# A minibinder against a Photobacterium RNA polymerase sigma factor

A helical phenylalanine is the only aromatic residue at this site on a Photobacterium RNA polymerase sigma factor, where it sits among aliphatic and charged side chains. The target may be a single domain of that protein. All structures and effects described here come from computation, and none has been measured experimentally.

Target sequence: MNILNNGLLNESDLICFFQKNRIKRNEIFSLLIKPYWSSLYSRCMYRINDRSSIDDVVQDVLLRIYQALPKYFHKGMFKTWIYTIADNVCYSHLAKKMIYNKKKHFNK

Starting design, 80 residues: DDDDDDDDDVEIVLLKLKIILAIRPVPQDDALRELAADLRREARAEFRGLSRRQRRRVARAHRREARRHGLEPIDLDDLD

Predicted complex (target, then binder):
């Protein structure tokens, strides 16, 4: 149930609050991300396809969004922006996994 | 002391009031209830620090926003 989509509060309000207020950033970030949580998880799981890594990958995605959000200024592109971050984290994770597998085989 | 500072102070209070309005129908979520209580406390302190002109701007804009959405405005006398 998406209770914060009652038509009053929008993404721009939450982004503005996050950028202008260093206090309560974690709480506001949670509200901002909540509508995307399930789709972010599904998007990462589809790409990673590894239950043992997925929680770490999703945590990394959220951290990078959090760290980049103060510099976000592209009106109307927030969904695309967070999905791009998620995809990049997933690709980086897969590339590291491929390098590790090559090293494991080579060392044999 | 400049106009940009006055506008920012009013906008921050209005934004906090708007978030409280959006959370108010969800009393069973403890995390949201605590956020609303914190924002109410912060908005109270900030509203009390505003000039008389700024307080009127907050009241007018907040009541207009609440009425536009068919919602009961927050009682600003309880903040003051």

Binder helix 1 lies against target L8, L9, D13 and F17, helix 2 against K24, E27 and L31, and helix 3 against G7 and L8. Each step makes substitutions in the incumbent, the best design so far, and is compared with it.

## Step 1: L35R

Binder L35, in helix 2, packs against target E27. With arginine there, the design comes out behind in the prediction and has no reliable pose. Arginine could in principle pair with the glutamate, but the position may need nonpolar packing of a particular shape.

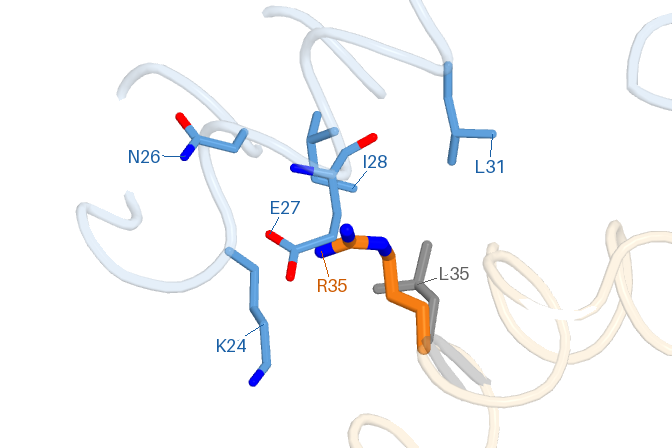
L35R overlaid on the earlier pose near target K24, E27 and L31, with the old side chain gray, the new one orange and target residues blue. Throughout, dashed lines are the polar contacts of just the one model drawn; a bond that most other predictions lack is treated as absent in the text.

## Step 2: L15I and A22H

In binder helix 1, L15 rests on target D13 and F17, and A22 on target L9. The modelled interface deteriorates, and the binder cannot be placed with confidence. Isoleucine branches near the backbone and histidine is much larger than alanine, so either could upset the seating of the helix.

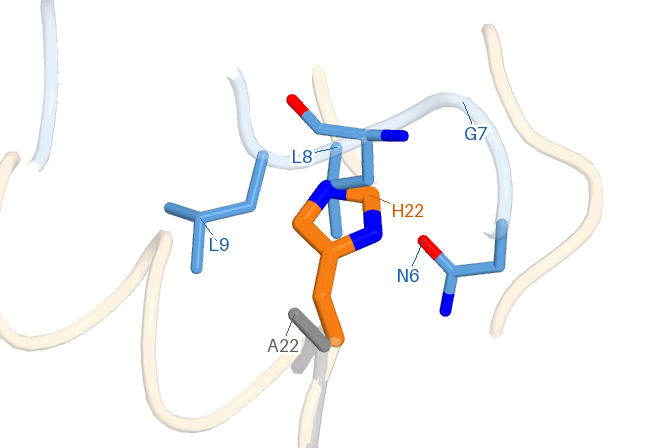
A22H overlaid on the earlier pose, with target N6, L8 and L9.

## Step 3: L15N, K16W, K18N and A22V

All four sit in binder helix 1. L15 touches target D13 and F17, K16 touches F17, K18 lies on L8 and forms a salt bridge with D13, and A22 meets L9. This variant falls behind in the prediction, with its pose uncertain. Losing a nonpolar side chain and a charge pair may both hurt, but the effects cannot be separated.

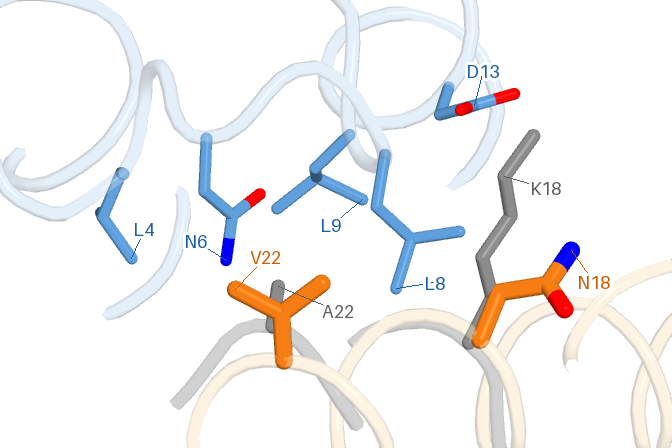
A22V and K18N overlaid on the earlier pose, with target L8, L9 and D13.

## Step 4: K16M and R40A

Binder K16 packs against target F17, while R40 in helix 2 makes no lasting contact. The modelled interface improves greatly, and this design becomes the incumbent.

M16 stays on target F17, and A40 remains out of contact. Binder D8 gains a salt bridge with target K20, I12 reaches N21 and I19 reaches L14, while binder L39 loses its packing on F17. Uncharged methionine plausibly suits the aromatic ring better than lysine, though neither substitution is tested alone.

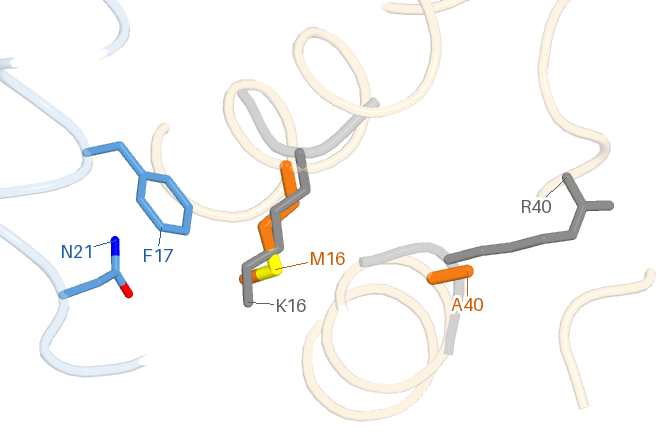
K16M and R40A, with target F17 and N21.

## Step 5: L35W and L71I

Binder L35 now lies against target K24 and E27, and the loop residue L71 grazes target L8. The pair comes out far behind in the prediction, without a dependable pose. Tryptophan may be too bulky for the leucine's place, although L71I could contribute.

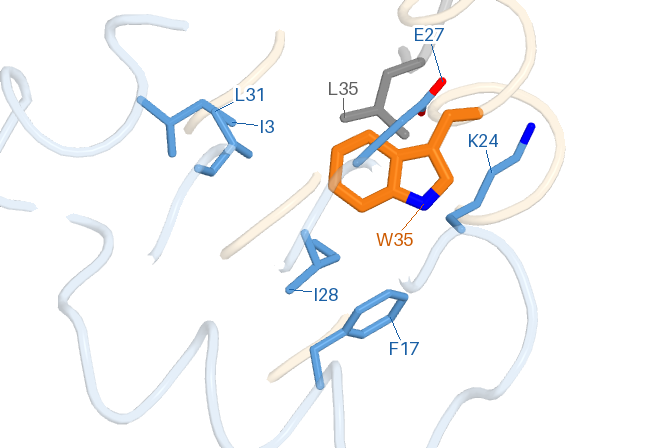
L35W, with target K24, E27, I28 and L31.

## Step 6: L35F and L39K

Binder L35 packs on target K24 and E27, and L39, one turn along, only brushes target F17 and I23. The modelled interface deteriorates sharply, and no convincing placement emerges. The rigid ring may fit poorly, and the new lysine brings positive charge near target K24.

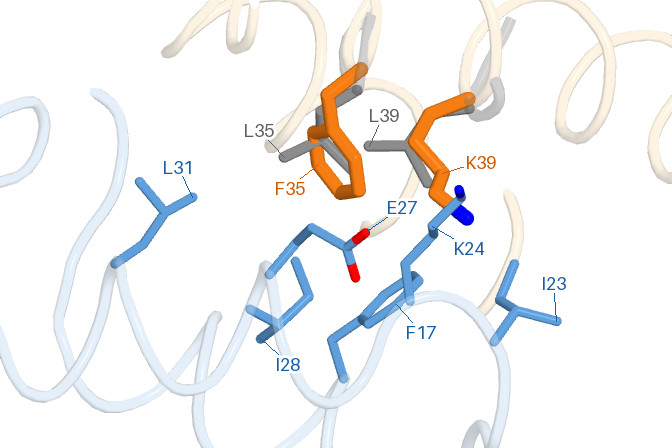
L35F and L39K overlaid on the earlier pose, with target F17, I23, K24 and E27.

## Step 7: K18N and L32Y

Binder K18 lies across target L8 and L9 and pairs with D13, while L32 in helix 2 makes glancing contact with target L31. The prediction puts the variant far behind.

N18 retains only target L8. Y32 packs on target L31, as do binder I23 and L35, but the salt bridge from binder E11 to target K20 disappears, along with the contact between binder L15 and target C16. The added packing apparently cannot offset these losses, though the two substitutions share the result.

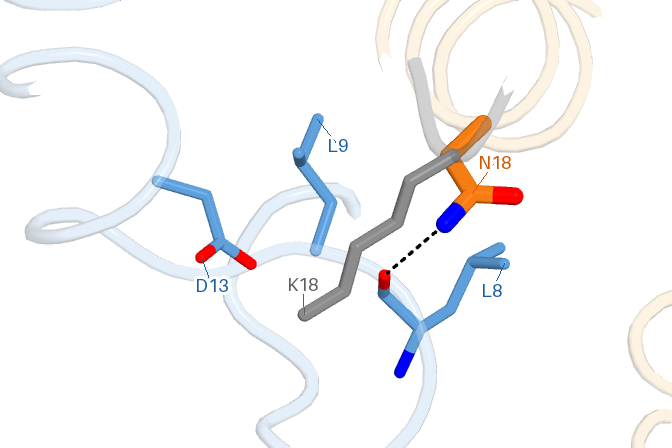
K18N, with target L8, L9 and D13.

## Step 8: A22I

Binder A22 nestles against target L8 and L9 and makes a backbone hydrogen bond to N6. This single substitution makes the modelled interface deteriorate badly, leaving no trustworthy pose. Helix 1 probably approaches the target loop too closely here to admit a branched side chain.

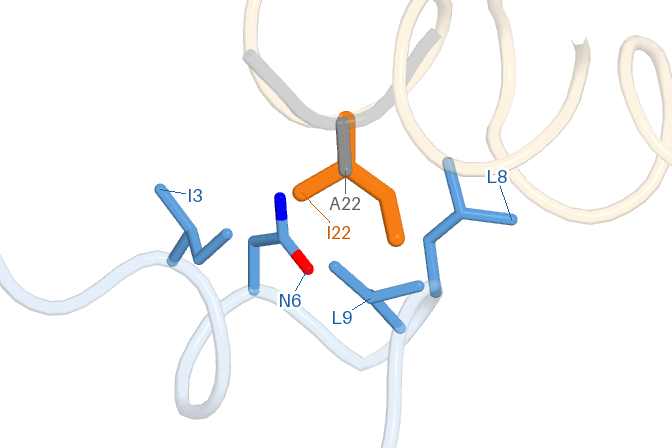
A22I overlaid on the earlier pose, with target N6, L8 and L9.

## Step 9: E42D

Binder E42, in helix 2, packs against target I23. Shortening it puts the design behind in the prediction. D42 forms a salt bridge with target K24 in place of that packing, and binder L35 shifts from target K24 toward L31. Glutamate's extra reach may be worth more than another charge pair with a lysine already engaged by binder D38.

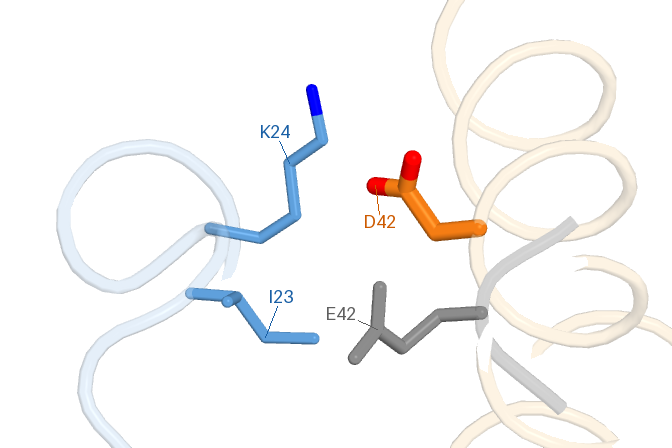
E42D, with target I23 and K24.

## Step 10: D38N

Binder D38, in helix 2, packs against target K24 and forms a salt bridge with it. The modelled interface deteriorates markedly, and N38 hardly touches the lysine. Asparagine is nearly the same size as aspartate, so the missing charge is the likely cause.

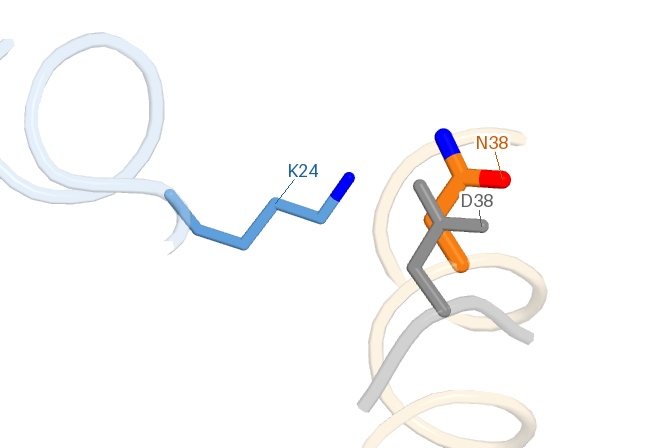
D38N, with target K24.

## Step 11: L15I, K18Q, A22G and P27E

Binder L15 covers target D13, C16 and F17, K18 spans L8, L9 and D13, and A22 meets N6, L8 and L9. The binder's loop residue P27 has no stable contact. The combination lands far behind in the prediction, and its pose is unresolved. Glutamine cannot form the salt bridge, and glycine removes packing and tends to loosen helices, but no single cause is established.

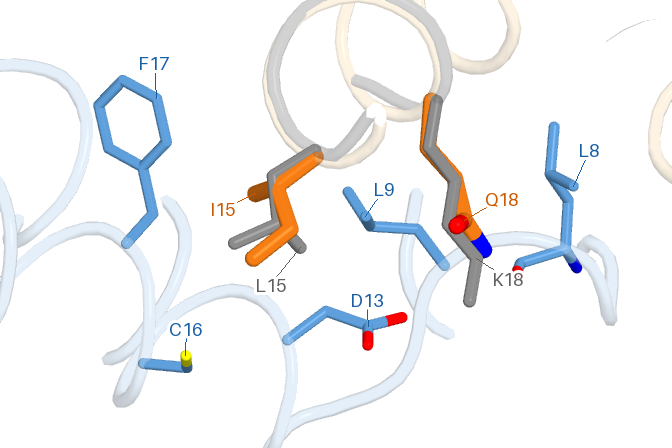
L15I and K18Q overlaid on the earlier pose, with target L8, L9, D13, C16 and F17.

## Step 12: L79E

Binder L79, in the C-terminal tail, makes no persistent contact with the target. With glutamate there, the design comes out ahead in the prediction and takes over as incumbent. E79 is also out of contact. Binder L39 regains target F17, while binder D8 loses its salt bridge with K20 and I12 loses N21. These shifts do not explain the gain.

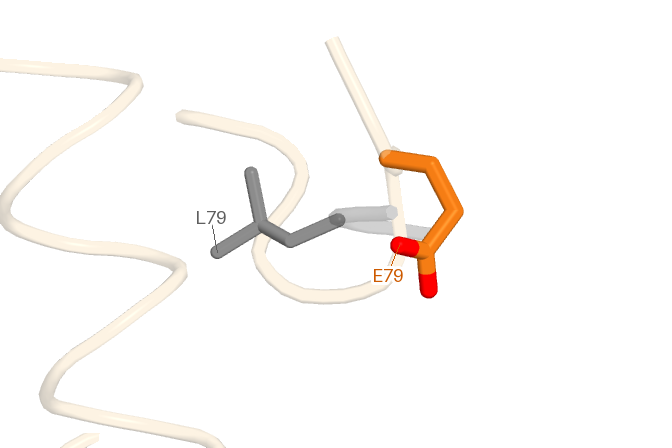
L79E, with the old binder overlaid on the new pose and no target residue close enough to draw.

## Step 13: A22I, L32I, H69F and L71F

Binder A22 packs on target L8 and L9, and H69 in helix 3 on L8. Binder L32 and L71 lightly touch target L31 and L8, respectively. The modelled interface deteriorates severely, with no credible pose. A22I has a similar effect alone in step 8, so little can be concluded about the other three.

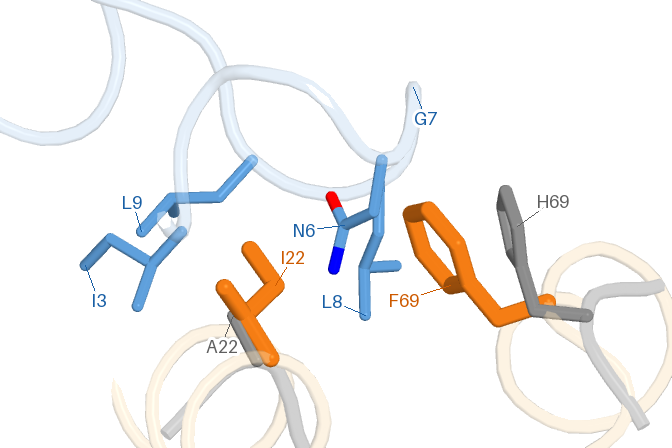
A22I and H69F overlaid on the earlier pose, with target N6, G7, L8 and L9.

## Step 14: I12V, P25Q, D29S and E46M

In binder helix 1, I12 packs on target F17, K20 and R22, while P25 has no regular contact. Neither does D29 in the following loop, and E46 in helix 2 skims target R22. The modelled interface improves, and all four substitutions carry forward.

V12 keeps only target K20, while Q25 and M46 graze target N6 and I23, respectively. Binder D8 recovers its salt bridge with K20, and M16 gains target I23. Binder I19, I23 and L39 lose their packing on target I28, I3 and F17, respectively. A subtle reseating may account for the gain, but no one substitution can be credited.

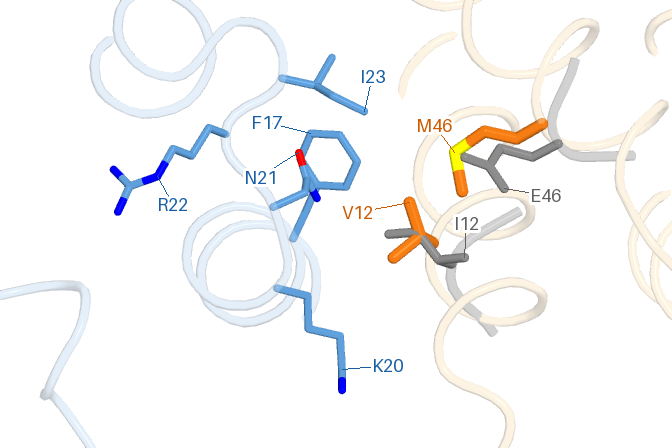
I12V and E46M, with target F17, K20, R22 and I23.

## Step 15: L35M

Binder L35 sits against target K24, E27 and L31. Methionine comes out behind in the prediction. It keeps target E27 and L31 but trades K24 for I28. Nonpolar character alone seems insufficient here, and leucine's compact, branched shape probably matters.

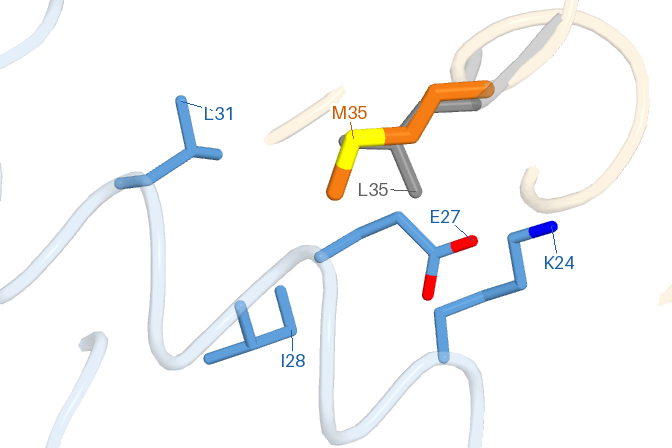
L35M, with target K24, E27, I28 and L31.

## Step 16: M16Y, V26D, P27A and D38E

Binder M16 packs on target F17 and I23, and D38 pairs with target K24. In the binder's loop, V26 covers target M1 and I3, and P27 brushes M1. The modelled interface deteriorates substantially.

Y16 keeps target F17 and trades I23 for a hydrogen bond to N21, and binder Q25 gains one to N6. D26 loses target I3, A27 drops out of contact, and E38 touches K24 without a salt bridge. Binder D8 and E11 both lose their salt bridges with target K20. The new hydrogen bonds probably cannot replace the lost charge pairs and packing.

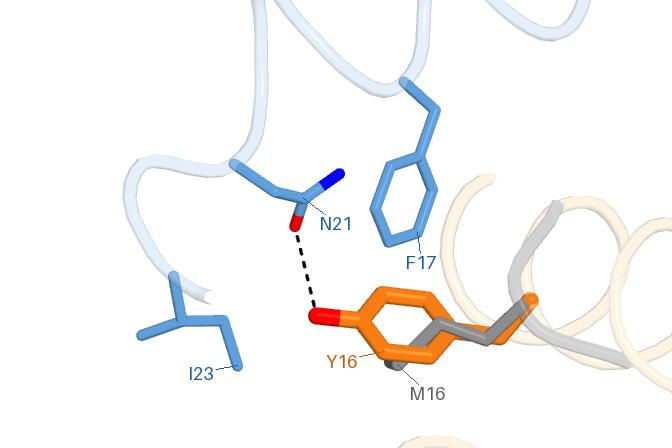
M16Y, with target F17, N21 and I23.

## The resulting design

The best design is the incumbent from step 14, which carries I12V, K16M, P25Q, D29S, R40A, E46M and L79E. It comes out far ahead of the start in the prediction, with a confidently modelled interface.

Final sequence: DDDDDDDDDVEVVLLMLKIILAIRQVPQSDALRELAADLAREARAMFRGLSRRQRRRVARAHRREARRHGLEPIDLDDED

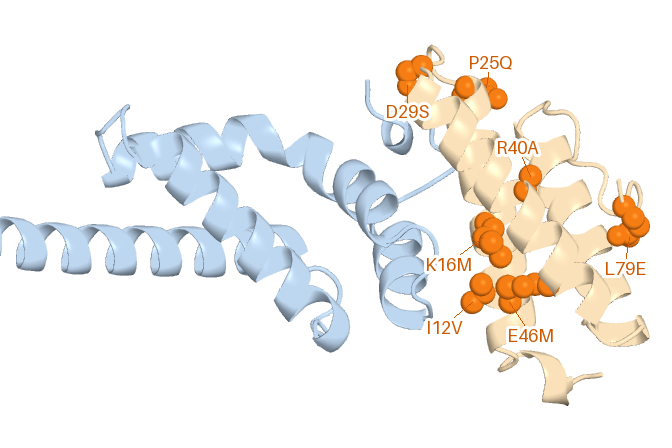
The whole final complex, with the target pale blue, the binder pale orange and side chains that differ from the start as orange spheres.

## What the target wants from a binder

The predictions favor a helix that lays nonpolar side chains, binder L15, M16 and I19, around target F17. The same helix needs a small residue, A22, against target L9. On helix 2, leucine is preferred at position 35, against target K24, E27 and L31, and glutamate at 42 reaches target I23. Binder V26 covers target M1 and I3, while E65 and H69 rest on target L8.

Complementary charges frame this packing: binder K18 pairs with target D13, D38 with target K24, and D8 and E11 with target K20. The evidence is most direct for D38, since K18 changes only alongside other residues and D8 and E11 are never substituted.

The predictions argue against added bulk at binder position 22, replacing L35, neutralizing D38 or shortening E42. They also disfavor the variants that give up K18, even when new packing appears elsewhere.